Substitutions in a minibinder against ribonuclease VapC

Target, ribonuclease VapC from Planctomycetaceae: MATSGAYLLDTNILVHLIRRSIVGVAIESQFGLASSLNRCVISVVTVGEMYALAKKLNWGGTRQSNLAQLLGQVVWVDISHPDILAAYGDLDDVSSRSGRTMGKNDVWIAATAKVSGATLLTTDGDFDHLHVSHLNRIRIDSRSGQPLP

Starting binder: SERVARVIREIDRALAELPPDSAIARFLRDARAELLRRGEAGLHGLVPLRVRDQAGRVWTVYLPSFPPREQ

Structure prediction before any mutation:
Amino acid sequence: MATSGAYLLDTNILVHLIRRSIVGVAIESQFGLASSLNRCVISVVTVGEMYALAKKLNWGGTRQSNLAQLLGQVVWVDISHPDILAAYGDLDDVSSRSGRTMGKNDVWIAATAKVSGATLLTTDGDFDHLHVSHLNRIRIDSRSGQPLP
Amino acid sequence: SERVARVIREIDRALAELPPDSAIARFLRDARAELLRRGEAGLHGLVPLRVRDQAGRVWTVYLPSFPPREQ
Repeated sequence: MATSGAYLLDTNILVHLIRRSIVGVAIESQFGLASSLNRCVISVVTVGEMYALAKKLNWGGTRQSNLAQLLGQVVWVDISHPDILAAYGDLDDVSSRSGRTMGKNDVWIAATAKVSGATLLTTDGDFDHLHVSHLNRIRIDSRSGQPLP
Repeated sequence: SERVARVIREIDRALAELPPDSAIARFLRDARAELLRRGEAGLHGLVPLRVRDQAGRVWTVYLPSFPPREQ
């Protein structure tokens, strides 16, 4: 089955890209993101998280410029789409019944991935119980920046 | 088909208002090309989403969906 379409980037992926960490550089190289950010989407929830994080971490001019540039090159998916609202409820219920407590923003991101069909790039395992039956994700090793199985 | 033609017209109207190098415009051009190549089959493989630009305007883009179940 061929992978197609856009990548949905979660907050942790964006932080790595903006910091230009070893992991961030590996992700850019692995997925060609430097040349293909115009095919990346993020949730508006993630935009809010990035603004809050930039303030919390008191990001200076270079990181603020990198953030502004990145946000200008990706598409911001709104959460008000009826299918995304319904998917939020369904995935929250699925997660609870699986014994998994997801952060509320993660449920919004999962709902967006499910409805959009975009491949979610993430560094955490909070979406593992939803892959492949509800969404597609590639889990990135937070130490090496390489895809995990 | 009438649905495909309507979606293409909506895309063209949005493209006329968007900066040509914007991310939204790029997504719309990709969707347009898919619709021209595949007609209804192309539309079936696209998911309409509401997206926002940095000025707060809302647009509809069309993303490739998770591949449908075979057959």

All structures here were computed, and each change in binding reflects a model's assessment of the variant's interface rather than a measurement.

1. F27Y left predicted affinity about the same. In the binder's second helix, F27 lay against target A6, N38, R39, V41 and V75. Tyrosine kept most of this packing and added hydrogen bonds to the target backbone at N38, R39 and C40, but binder D30 lost its salt bridge to R39. These effects may have cancelled, and the starting binder remained the parent sequence.

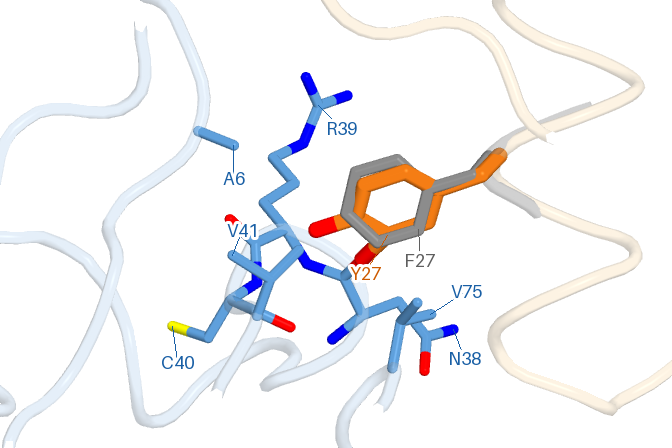
F27Y beside target N38, R39 and C40, with the old side chain in gray, the new one in orange and target residues in blue. In every panel, a dashed line is a polar contact in that particular model; the text goes by what most predictions agree on, which may be fewer bonds.

2. L49S/R52P, in the binder's first strand, produced a large predicted loss and was discarded. L49 had packed against target V77 and S116, while R52 had formed a backbone hydrogen bond with W76 and a salt bridge with D78. The design could not be placed reliably on the target. Serine removes hydrophobic bulk and proline lacks the amide hydrogen used in strand pairing, so either could have been responsible.

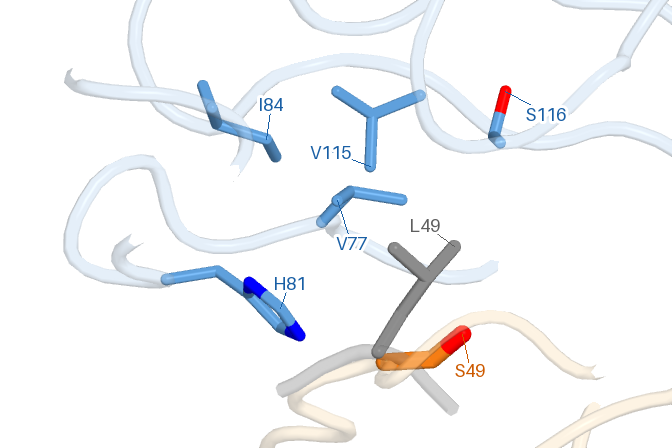
L49S near target V77 and S116, with the variant overlaid on the earlier pose.

3. R52L was expected to enhance affinity. Leucine kept the backbone hydrogen bond to target W76 and traded the D78 salt bridge for packing against V44 and W76. Meanwhile, binder R50 gained a salt bridge to D78 and a hydrogen bond to S80. A nonpolar side chain probably suited this hydrophobic patch better, and the design became the parent sequence.

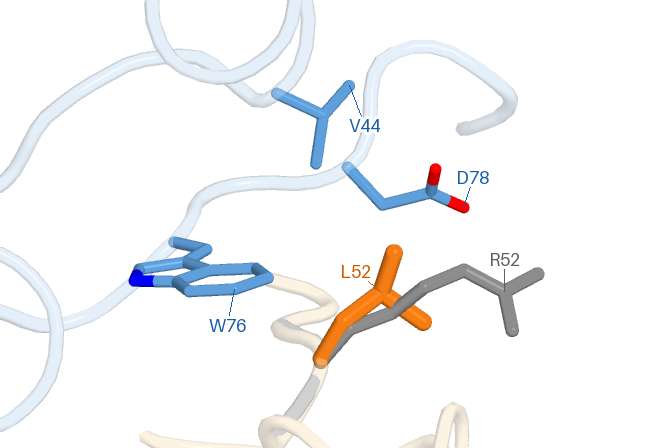
R52L among target V44, W76 and D78.

4. With R50K/D53M, predicted affinity was far lower, so the parent sequence stayed. Binder R50 had engaged target D78 through both backbone and side chain, and also contacted S80 and H81, whereas its strand neighbor D53 only grazed W76. No dependable pose emerged. Lysine keeps the charge but lacks arginine's flat, multi-donor end group, a possible cause that cannot be separated from D53M.

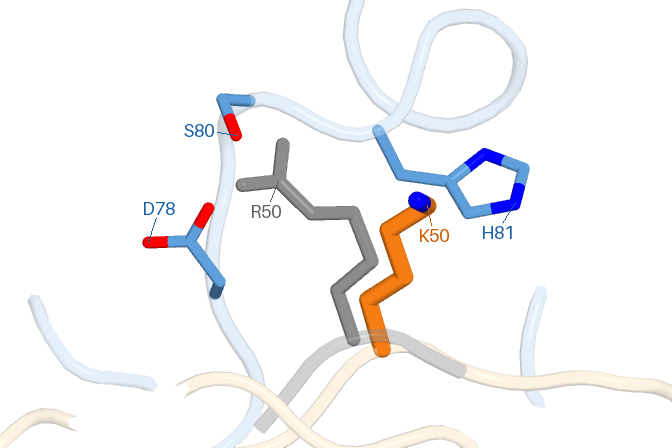
R50K beside target D78, S80 and H81.

5. R69H made little difference to predicted binding and was not kept. R69, in the binder's tail, had no consistent target contact. Histidine reached target V132, while binder R50 lost its salt bridge to D78, suggesting either a balanced exchange or that neither contact mattered much.

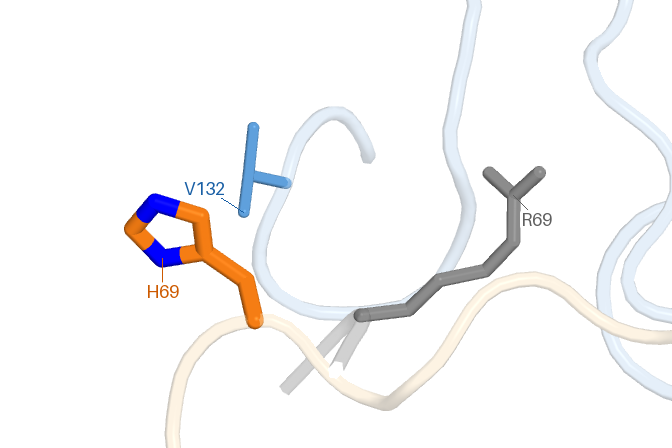
R69H near target V132, with the old binder overlaid on the new pose.

6. For P64L, predicted affinity was essentially unchanged. The binder's loop proline had rested on target S4 and G5, and leucine instead formed a backbone hydrogen bond with A6. Swapping one contact for another brought no evident advantage, and the parent sequence retained P64.

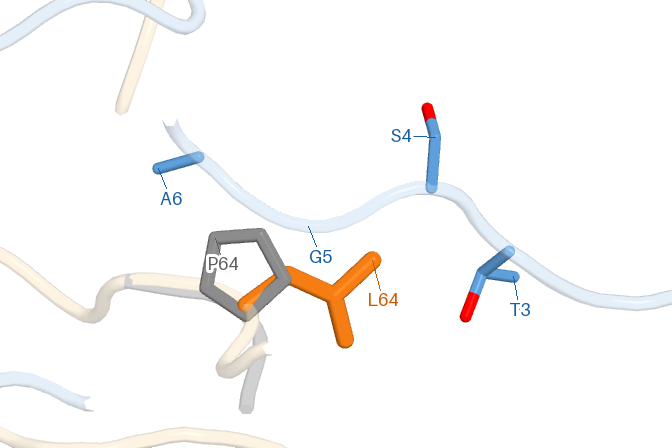
P64L alongside target S4, G5 and A6.

7. R50A/D53E was expected to reduce affinity sharply and was dropped. Alanine cannot reproduce binder R50's side-chain contacts with target D78, S80 and H81, and the binding mode became uncertain. Since D53E only lengthened an acidic residue that had little target contact, R50A was the likelier cause, though it was not tested alone.

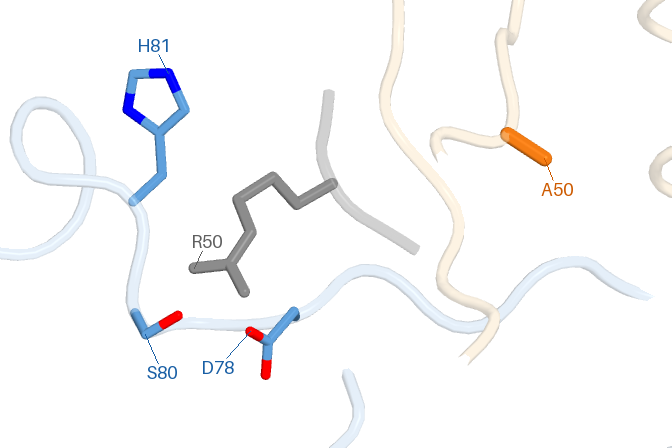
R50A near target D78, S80 and H81, with the variant superimposed on the earlier pose.

8. F66Y/R69T gave neither a clear predicted gain nor a loss. In the binder's tail, F66 had packed on target S4, whereas Y66 made a backbone hydrogen bond with G117. T69, like the arginine before it, found no stable partner. Binder L52 gained contact with D78 as R50 lost its salt bridge there. The tail appeared tolerant, and the parent sequence was unchanged.

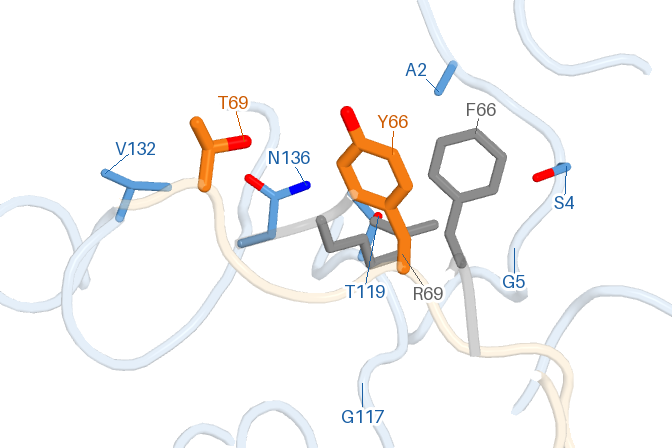
F66Y/R69T with nearby target residues including S4, G117 and V132.

9. Q54L/L63A led to a predicted loss and was set aside. In the loop after the binder's first strand, L54 kept glutamine's contact with target W76 and added G72. In the second strand, L63 had packed against A6 and V41, but alanine merely brushed S116. Binder F27 picked up A6, while V47 lost S116. Poorer filling at position 63 is a plausible explanation, although Q54L may have contributed.

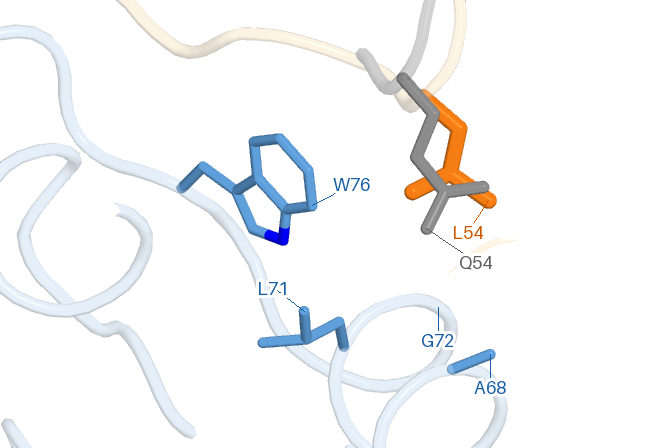
Q54L beside target G72 and W76.

10. After L49P/R50S, predicted affinity fell steeply, and the parent sequence stood. No trustworthy pose was obtained. The substitutions removed the binder side chains that had met target V77 and S116 on one side and D78, S80 and H81 on the other. Proline may also have distorted the strand next to its backbone pairing with D78.

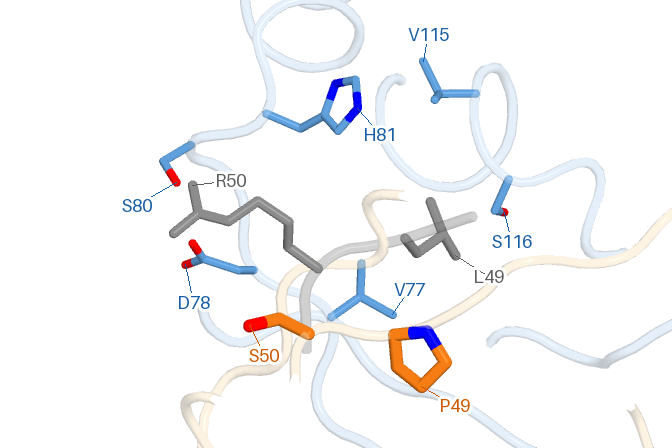
L49P/R50S near target V77, D78, H81 and S116, with the variant placed on the earlier pose.

11. V51I lowered predicted affinity and was not adopted. Both residues, in the binder's first strand, packed against target V75, W76 and V77, but binder L63 lost its contact with A6. The extra carbon may have crowded a site that valine already filled, although the contacts alone do not establish this.

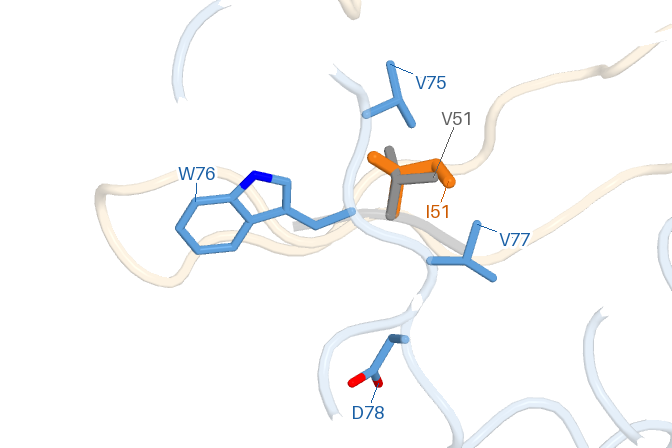
V51I against target V75, W76 and V77.

12. L52R/Q54L brought a large predicted loss, leaving the parent sequence in place. Arginine regained the salt bridge to target D78 but gave up packing on V44 and W76, while L54 again touched G72 and W76. Binder A23, L49 and L63 also lost contact with V74, V77 and V41, respectively, though F66 reached N136. The loss exceeded the gain in design 3, hinting that Q54L was also unfavorable here.

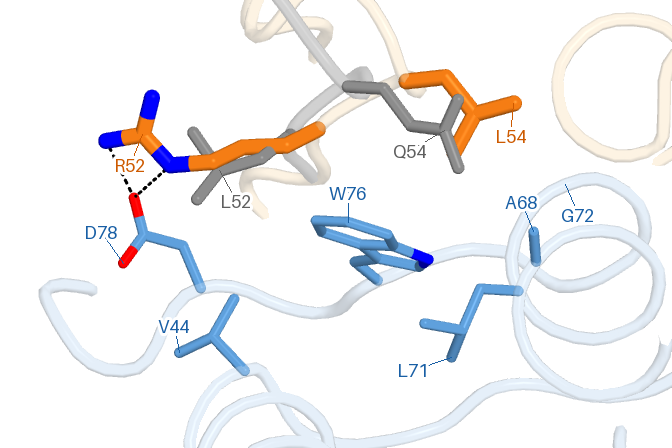
L52R/Q54L near target V44, G72, W76 and D78.

13. L63F/P64N yielded a predicted gain and became the parent sequence. F63 kept leucine's contact with target V41 and exchanged A6 for S116. N64 only skimmed nearby residues, including S4 and G117. Elsewhere, binder F27 gained A6 and P48 hydrogen-bonded to H81, while several contacts, including L52 with V44, lapsed. The larger ring may have filled the space better, but neither substitution was tested separately.

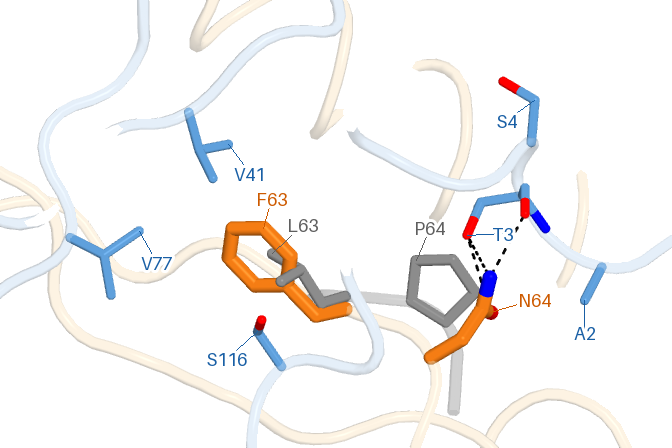
L63F/P64N near target S4, V41 and S116, with the old binder superimposed on the new pose.

14. L52R, this time alone, was expected to reduce affinity. Arginine preserved the backbone bond and the packing on target W76 and D78, and added a D78 salt bridge. Binder R50 lost its hydrogen bond to S80, while N64 and F66 gained backbone bonds to G117 and K114. As in design 3, the comparison favored leucine, perhaps because placing a charge beside this nonpolar patch cost more than the salt bridge returned. L52 was retained.

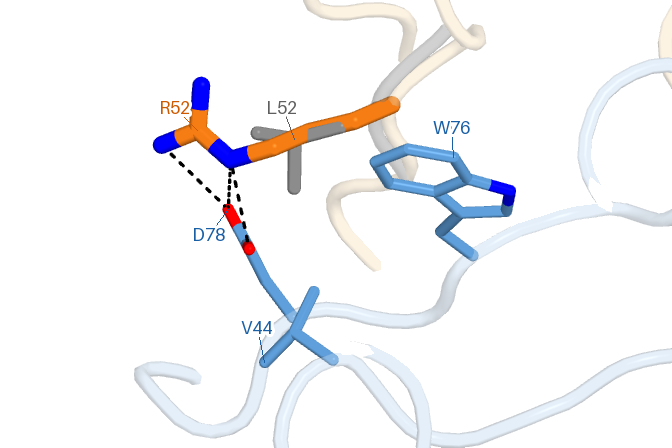
L52R beside target V44, W76 and D78.

15. With V47L/N64H, predicted affinity held roughly steady. In the binder's first strand, V47 had lightly touched target V115, and leucine added only glancing contacts with H81 and D83. H64 formed a backbone hydrogen bond with G117, and binder F66 reached S133, while R50 lost its bond to S80. Both substituted positions seemed permissive, and neither change was carried forward.

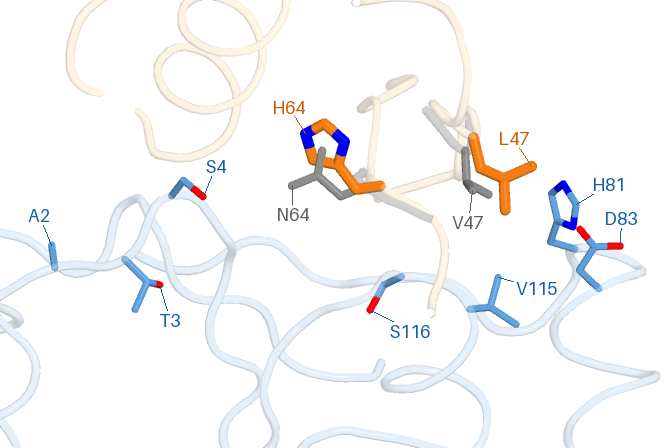
V47L/N64H near target S4, H81, D83 and V115.

16. For F27L/S65P, predicted affinity was higher, and the design replaced the parent sequence. Binder F27 had contacted target A6, R39, V41 and V75, but leucine kept only V75. In the loop, S65 had lacked a steady partner, whereas proline packed on G117 and made a backbone hydrogen bond with A6, presumably through its carbonyl. The binder shifted, bringing V47 against S116 and L52 back onto V44, while L52 left D78 and Q54 lost a hydrogen bond to A68. A stiffer loop or a smaller helix side chain could have allowed a better fit.

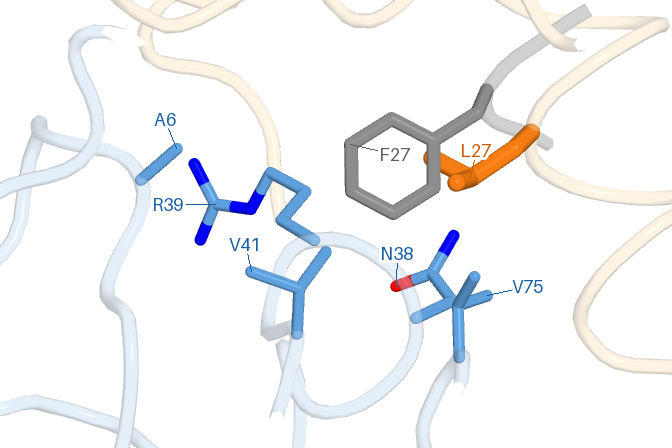
F27L near target A6, R39, V41 and V75.

Design 16 was the best overall, combining F27L, R52L, L63F, P64N and S65P. Its interface was modelled with confidence, and its predicted affinity was far higher than that of the starting binder.

Final binder: SERVARVIREIDRALAELPPDSAIARLLRDARAELLRRGEAGLHGLVPLRVLDQAGRVWTVYFNPFPPREQ

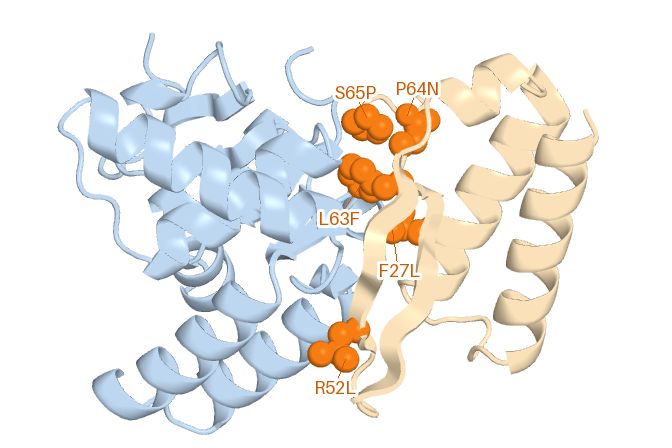
The final complex, with the target in pale blue, the binder in pale orange and side chains that differ from the start as orange spheres.

For this target, the predictions favor a binder strand that pairs with the backbone of target W76 and D78. Along it, they favor hydrophobic L49 against V77 and S116, compact V51 against V75 through V77, and nonpolar L52 against V44 and W76. Arginine is the safest choice at binder position 50: its salt bridge was dispensable, but every design that replaced it, always alongside another substitution, showed a large predicted loss.

Around this strand, the favored binder places Q54 on target W76, bulky F63 against A6, V41, S116 and A118, L27 on V75, and P65 beside A6 and G117, though the evidence for these came from paired substitutions. Binder positions 47, 64, 66 and 69 appeared more forgiving. The predictions argue against isoleucine at 51 and arginine at 52, and, less directly, against proline within the pairing strand or small side chains at 49 and 63. Extra hydrogen bonds or salt bridges did not reliably improve predicted affinity.